The target is a poly(A) polymerase head domain-containing protein from Bacillales, possibly a single domain of the full protein.

Target sequence: MQRDNAIEFLGRFTDVEELEMLTVLSGLPSLSAAGPWLAGGAIRRTLIGMELESDFDFFFKNADQLVKFRKDIKSSGAKLINENEHAETYMKRIGSKDRLIQLVKMDFYETPEILLDSFDFSITQLAYDGTDLIFGKYTLWDLPRKKLTLHKLTYGVASMRRLIKYTQQGFTACAGTMKSILEAVVANPDVIQSDVKYVD

Starting nanobody: EVQLVESGGGLVQPGGSLRLSCAASGYTVSSNTNGWYRQAPGKGREFVAAISPKGRTAYADSVKGRFTISRDNSKNTVYLQMNSLRAEDTAVYYCAAILQEDPDTRYWGQGTQVTVSS

Here is the predicted structure of the unmutated complex.
Amino acid sequence: MQRDNAIEFLGRFTDVEELEMLTVLSGLPSLSAAGPWLAGGAIRRTLIGMELESDFDFFFKNADQLVKFRKDIKSSGAKLINENEHAETYMKRIGSKDRLIQLVKMDFYETPEILLDSFDFSITQLAYDGTDLIFGKYTLWDLPRKKLTLHKLTYGVASMRRLIKYTQQGFTACAGTMKSILEAVVANPDVIQSDVKYVD
Amino acid sequence: EVQLVESGGGLVQPGGSLRLSCAASGYTVSSNTNGWYRQAPGKGREFVAAISPKGRTAYADSVKGRFTISRDNSKNTVYLQMNSLRAEDTAVYYCAAILQEDPDTRYWGQGTQVTVSS
């Protein structure tokens, strides 16, 4: 995993004072190195200049941290719109837009590096801890090339749905990626029986 | 292919009522999160109401007590009953869905106009 200061890294590419992602985060509870962390699509979309679709996924070190975050957003106007065993989805107005805030409770993670090690594709291995951006080993190589590279296959059907989604967004899985997927299934066929859905 | 088609909009007097319908296809309404949003002229799209698979409802504070979201699973249709309408409720109303299998993607209808004026 690689780590860089968020303001300095993003400032090389755009005016950070106008970044929509940072504006949204200023209306939410603080992140920290010990958690909670933002990960996934909001960071990726910010880096490649795509519009944010109001999806902000938060991850936690432990249940107490999740409970505090939930309490804070509910007290500031967030409305629960869905809940299952893996995540809670809230709607909260931040500035002039309503934002989807997802609190992931499927698992807890000791560090953002451990969190990102659980992700399926290199382009999804993006986290923000309130100060630093954390990246997967190949994330900064694959992202500008719109290349899909398998990092880890745990929930095979969910990852194949996500591969289709990313291909529709202009990303490409070459023959090497397809081979890696098949090899991962052969090595652990239980990945086919998983019904867990990724949040991204 | 997911499709959402809104109907039931129109012109209504302050204090009046309207019922919006959203006919859904390509997914099962009872198994997913459905909602209503609205966009007034010159403003951003704003959350109005949602209904979860288990039937939990949520409302924006501005409509709570006046609007009711519901569904008819046999018709695969979502409704918004709007009572005690006010001029500030004037907007294009959009049906939306968040599918359990891909919670990062929100699907939208084309919208239906609601105009509240005397």

The site centres on the target's strand residues K79 to N84, M91, R93, D98, L100 and Q102, with helix residue R161 and loop residues D55, K197, Y198 and D200. Numbering runs sequentially along each chain, without an antibody scheme. All structures and outcomes here are computed predictions, and real binding may differ.

Every step mutates the parent, the leading design at that point. Mutations are always in the binder.

## Step 1: A50M

What does A50M do in CDR2?

Result: Predicted binding is much weaker. A50 rests against target I81, and with methionine the model finds no reliable pose. The space probably suits only a small side chain.

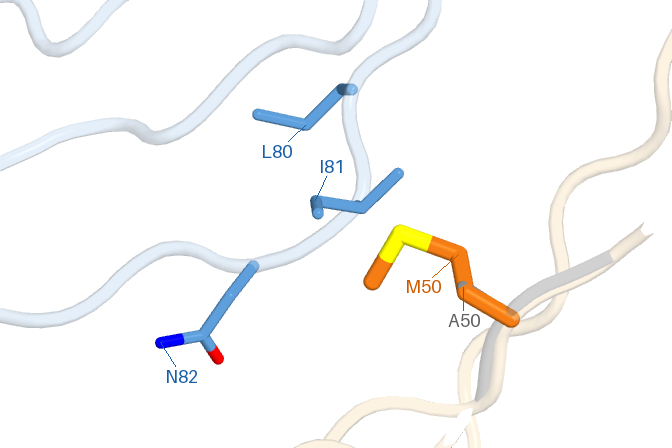
A50M overlaid on the parent's pose near target L80, I81 and N82, with the old side chain gray, the new orange and target residues blue. Only one of the repeated predictions is pictured each time, with dashes for its possible hydrogen bonds; the description keeps to bonds found in a majority of the models.

## Step 2: P103F

How does P103F in CDR3 fare?

Result: The variant is far less likely to bind, by the model. P103 only grazes target D55, Q102 and Y198, yet phenylalanine leaves the placement uncertain. Added bulk or the loss of proline's rigidity may disturb the loop.

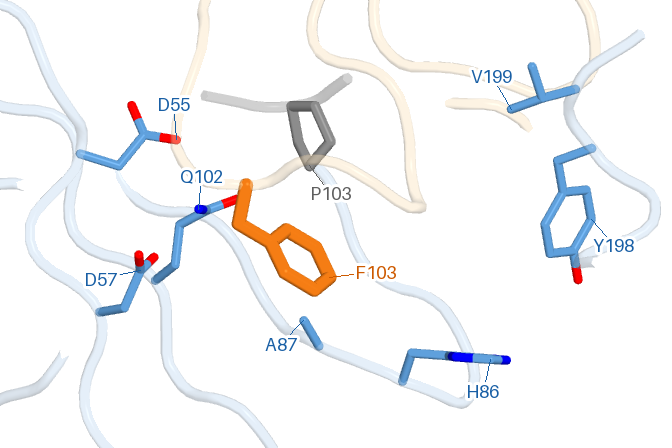
P103F near target D55, Q102 and Y198.

## Step 3: E101R

What follows from reversing a CDR3 charge with E101R?

Result: Predicted affinity is much lower. E101 forms a salt bridge with target R161, and the variant has no dependable pose. Arginine plausibly turns that attraction into repulsion.

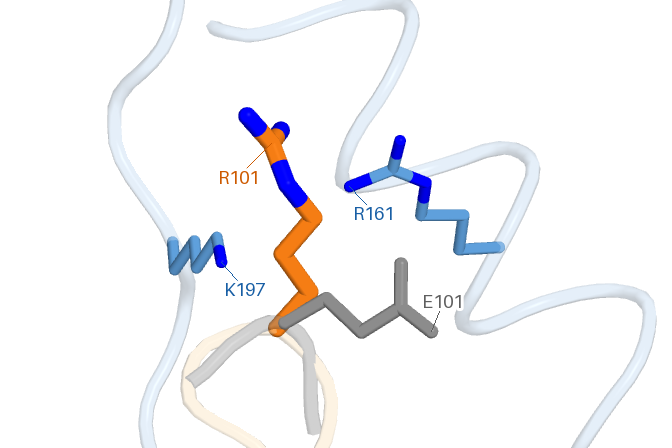
E101R overlaid on the parent's pose, with target R161 and K197.

## Step 4: E101H

And E101H at the same position?

Result: It is predicted to bind much worse, again without a settled pose. Histidine, mostly uncharged, cannot replace the salt bridge to target R161, and its ring may fit poorly.

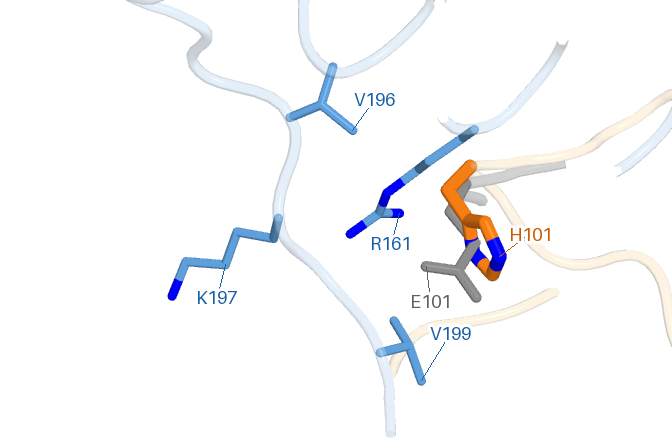
E101H near target R161, V196 and K197.

## Step 5: T33D/Y59V/P103R

What happens when T33D/Y59V/P103R alters all three CDRs?

Result: Predicted binding is far weaker. The original residues make only light contact: T33 with target I81 and N82, Y59 with K79, and P103 with the patch around Y198. No credible complex emerges, and the mutations' effects cannot be separated.

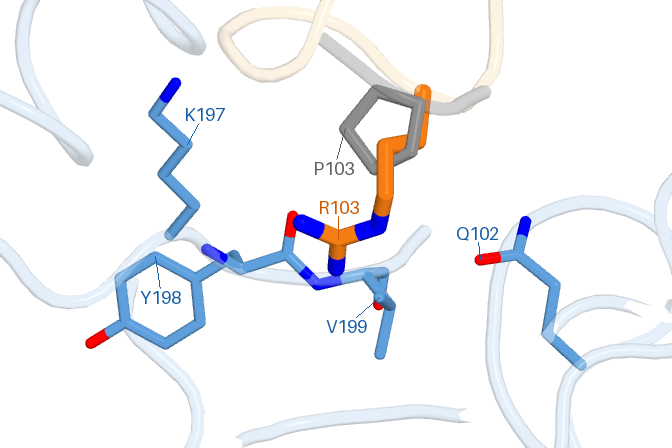
P103R overlaid on the parent's pose, with target Q102, K197 and Y198.

## Step 6: T33S

What does removing a methyl group with T33S do in CDR1?

Result: The variant is predicted to bind much better and becomes the parent. Where threonine only brushed the target, serine hydrogen-bonds to the I81 backbone and packs against N82. Binder Q100 gains hydrogen bonds to target N82 and N84, while binder I98 leaves target L100 and binder D102 loses its salt bridge to target K165. The smaller residue probably lets the hydroxyl settle against the strand.

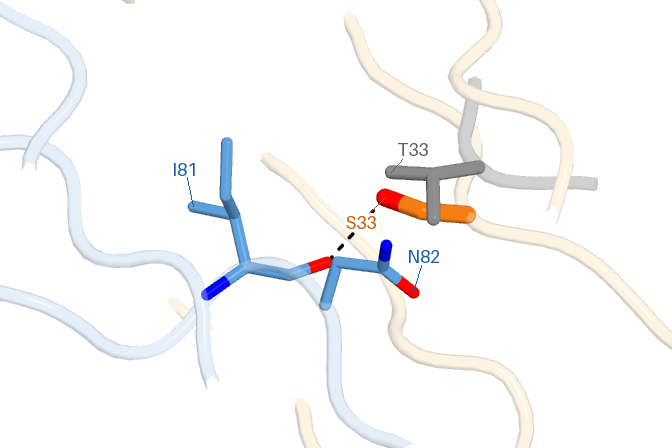
T33S beside target I81 and N82.

## Step 7: S52K

How does S52K in CDR2 compare with the T33S parent?

Result: Predicted affinity is far lower. S52 hydrogen-bonds to target E83. Lysine could in principle pair with that acid, but the model cannot place the variant reliably, suggesting that the side chain is too long.

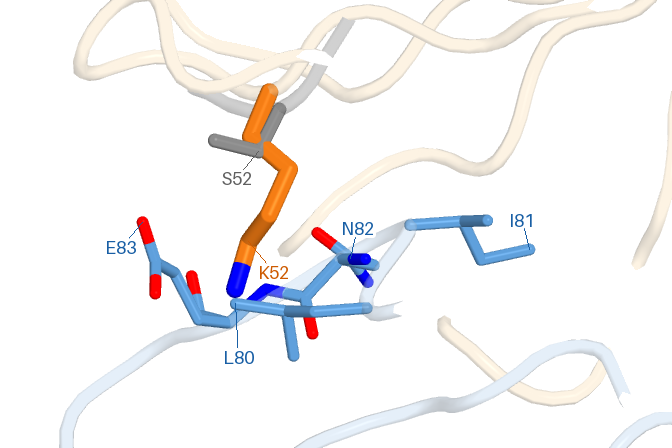
S52K overlaid on the parent's pose, along target L80 to E83.

## Step 8: Y27R/Y59S/Q100H

What comes of Y27R/Y59S/Q100H, one mutation in each CDR?

Result: Binding is much less likely, by the model, and no trustworthy pose remains. In the parent, Y27 has no lasting contact, Y59 grazes target K79, and Q100 hydrogen-bonds to target N82 and N84. Replacing Q100 is a plausible cause, but is not isolated here.

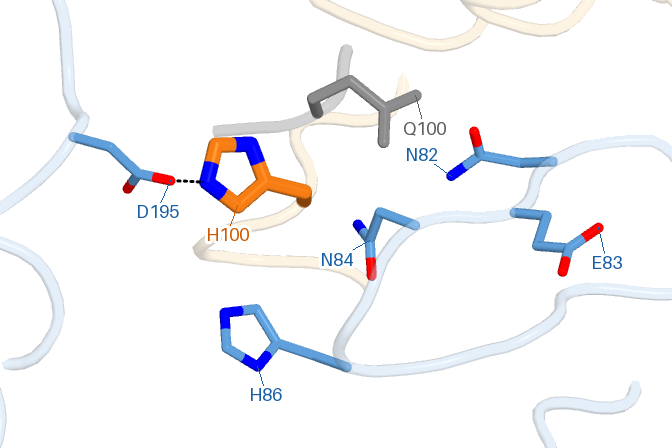
Q100H near target N82, E83 and N84.

## Step 9: S52T

What does adding a methyl group with S52T do?

Result: Predicted affinity is higher, and S52T joins T33S in the parent. Threonine keeps the hydrogen bond to target E83 and adds packing against L80 and E83, which likely explains the gain. Binder S33 gains a hydrogen bond to target N82 and binder I98 settles on target I81 and N82, although binder F47 stops packing against target D98.

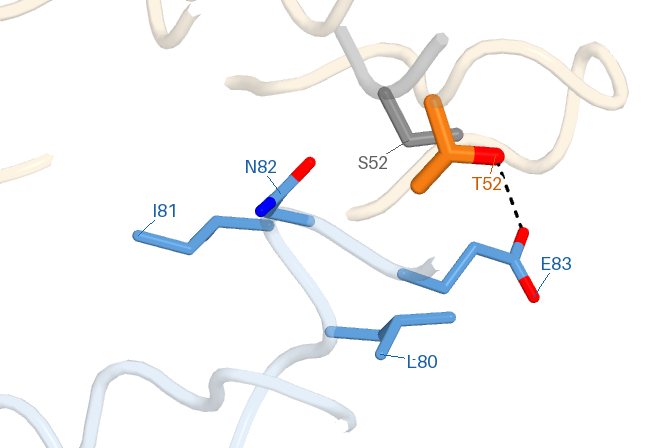
S52T beside target L80 and E83.

## Step 10: T52N

How does another polar residue fare there, in T52N?

Result: Predicted binding is much weaker, with no clear pose. Asparagine can hydrogen-bond, but its longer, flat amide probably cannot reproduce threonine's fit against target L80 and E83.

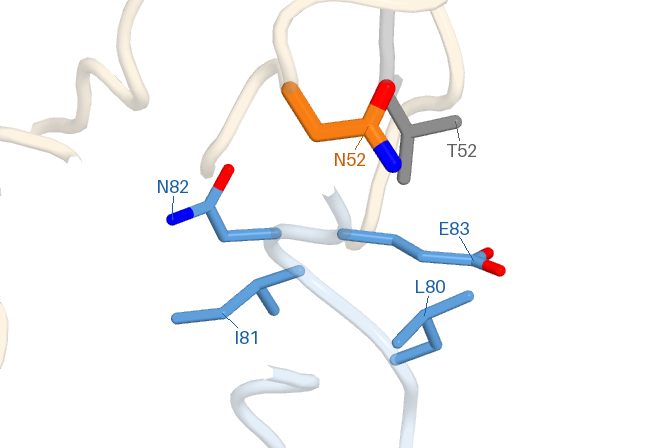
T52N along target L80 to E83.

## Step 11: D102A

What does removing a CDR3 charge with D102A do?

Result: Predicted affinity is about the same, so the parent stays. Aspartate and alanine both merely skim target R161, suggesting that this side chain contributes little. Binder D104 no longer lies near the like-charged target D55, without evident benefit.

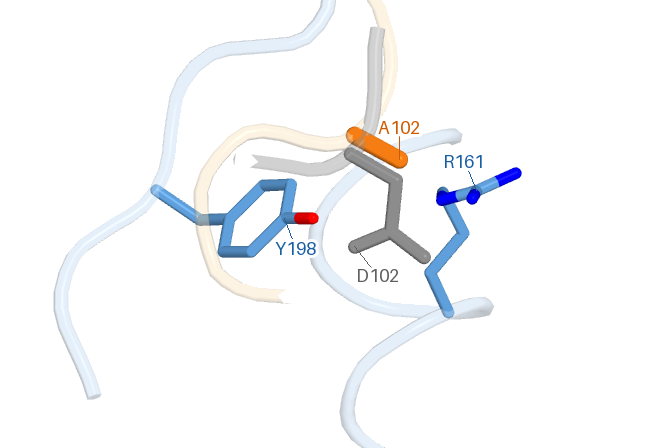
D102A near target R161 and Y198.

## Step 12: E101I

What about a hydrophobic residue next door, with E101I?

Result: Predicted binding is essentially unchanged, and the mutation is not kept. The salt bridge and backbone hydrogen bond to target R161 go, but binder D102 takes over the salt bridge. This may explain the tolerance. Arginine and histidine were tried on an earlier parent, so side chain and background could both account for the contrast.

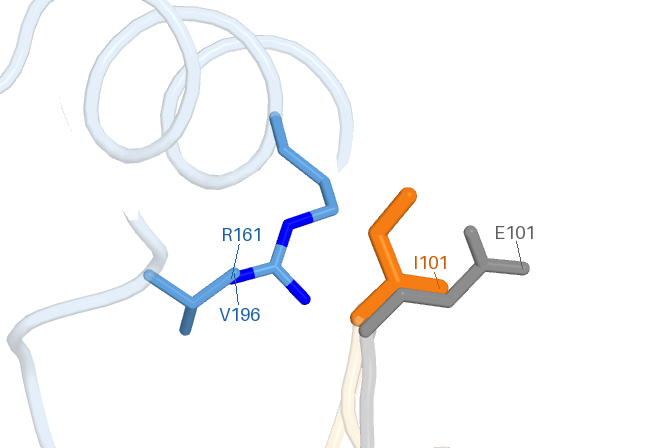
E101I near target R161 and V196.

## Step 13: T52G

What follows when T52G removes a CDR2 side chain?

Result: The variant is predicted to bind far worse and lacks a dependable pose. Glycine offers neither the packing on target L80 and E83 nor the hydroxyl, and may loosen the loop. Smallness alone seems insufficient here.

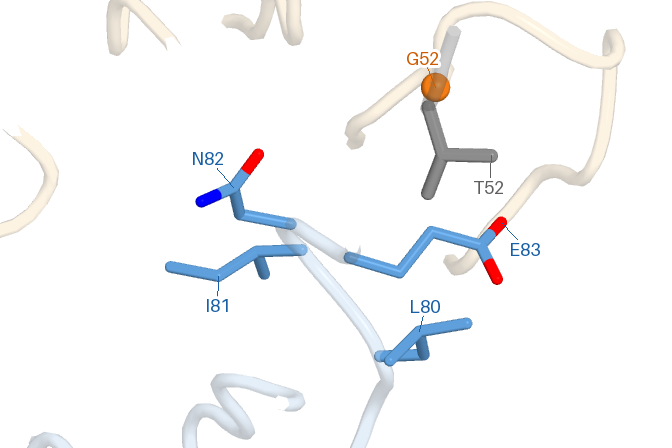
T52G overlaid on the parent's pose, along target L80 to E83.

## Step 14: A50Y/E101F/D104Y

How do the aromatic residues of A50Y/E101F/D104Y fare in CDR2 and CDR3?

Result: Predicted affinity is much lower, and the placement becomes uncertain. In the parent, A50 packs on target I81 and E101 pairs with R161. D104, though close to the target's acidic D55 and D200, forms a salt bridge to K165 and a hydrogen bond to Y198. Crowding at position 50 would agree with step 1, but any of the mutations could contribute.

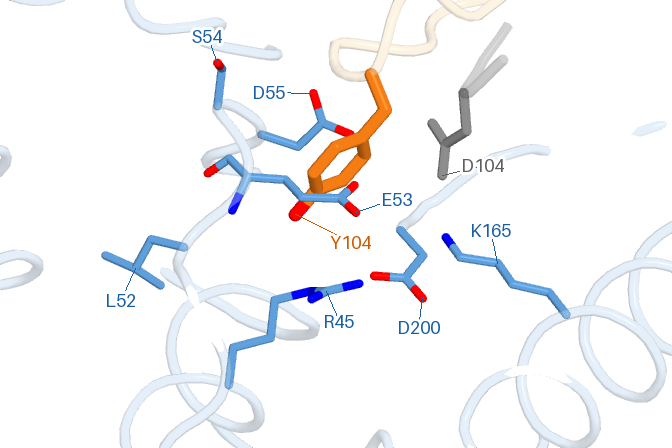
D104Y overlaid on the parent's pose, with target D55, K165 and D200.

## Step 15: Q100V

What does Q100V do in CDR3?

Result: By the model, it is far less likely to bind. Valine packs against target N84 and bonds to it through the backbone, but the hydrogen bond to N82 disappears. Binder T52 shifts from target E83 to I81, and binder E101 loses its backbone bond to target R161. A new salt bridge from binder K54 to target E83 does not compensate. Glutamine's polar reach appears important.

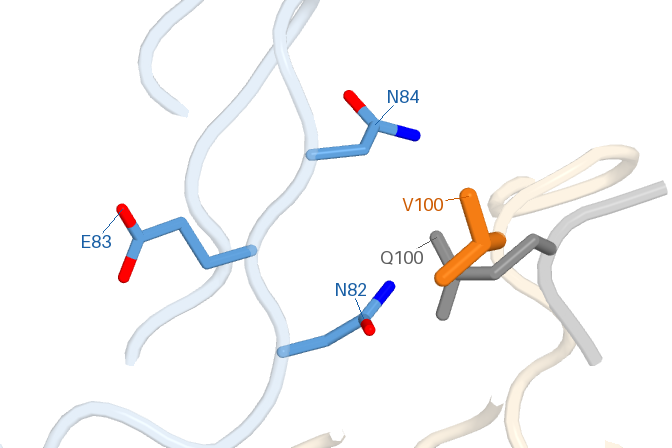
Q100V beside target N82, E83 and N84.

## Step 16: T28R/P53D/R106W

What is the effect of T28R/P53D/R106W, spread across the three CDRs?

Result: Predicted binding is stronger, and all three mutations enter the parent. Position 28 has no lasting contact before or after, and D53, like the proline, only skims target E83. R106 brushed target M91 and L100, whereas tryptophan packs on I81 and L100. Covering this hydrophobic patch is a plausible source of the gain, though no variant tests it alone. The gain comes even though binder T52 loses its hydrogen bond and packing with target E83, and binder Q100 its bond to target N84.

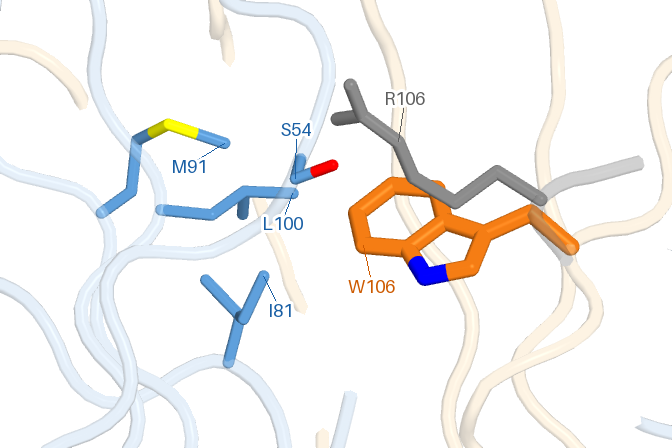
R106W near target I81, M91 and L100.

## Step 17: R56K

What does exchanging basic residues with R56K do in CDR2?

Result: Predicted affinity stays level, and the parent is retained. Arginine forms a salt bridge with target E83, while lysine only grazes L80 and E83, so that bridge seems dispensable.

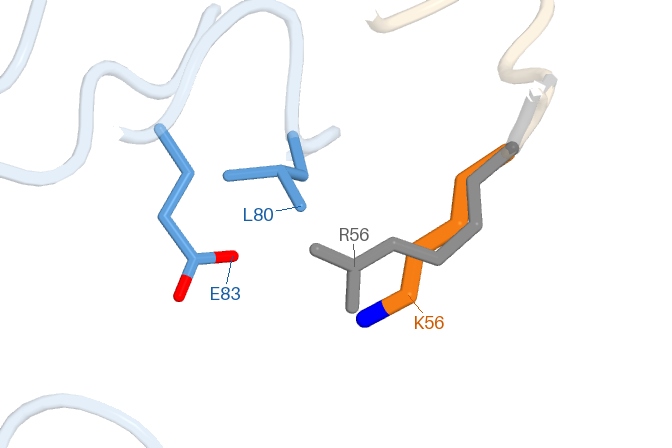
R56K near target L80 and E83.

## What the target asks of a binder

The best design overall, T28R/T33S/S52T/P53D/R106W, is predicted to bind much better than the starting nanobody, with a confidently modelled interface.

Final sequence: EVQLVESGGGLVQPGGSLRLSCAASGYRVSSNSNGWYRQAPGKGREFVAAITDKGRTAYADSVKGRFTISRDNSKNTVYLQMNSLRAEDTAVYYCAAILQEDPDTWYWGQGTQVTVSS

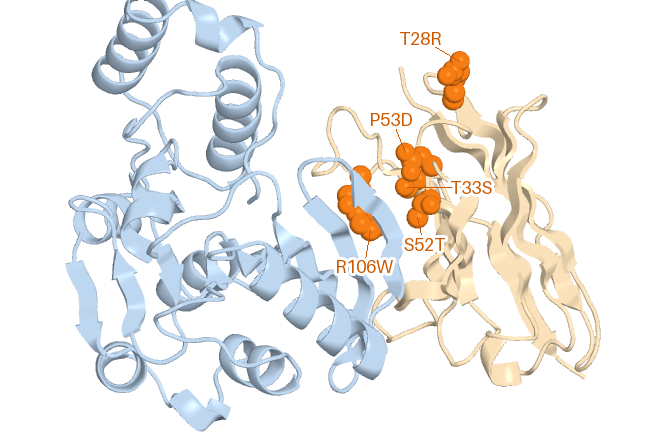
The final complex, with the target pale blue, the binder pale orange and side chains that differ from the start as orange spheres.

The predictions favor a close fit along the target's K79 to N84 strand. Target I81 is surrounded by binder F47, A50, I98 and W106, with W106 also covering target L100. In the framework, Y37 and F47 pack on target M91, and D61 pairs with target K79, though these positions were never varied. Target N82 takes hydrogen bonds from binder S33 and Q100.

On the binder, the model prefers serine at 33, alanine at 50, threonine or, less strongly, serine at 52, glutamine at 100 and proline at 103. Tryptophan at 106 is favored as part of a combination. Salt bridges look more negotiable, since R56K, E101I and D102A are each tolerated alone. The predictions argue against bulk at 50 or 103, lysine, asparagine or glycine at 52, valine at 100, and arginine or histidine at 101, facing target R161.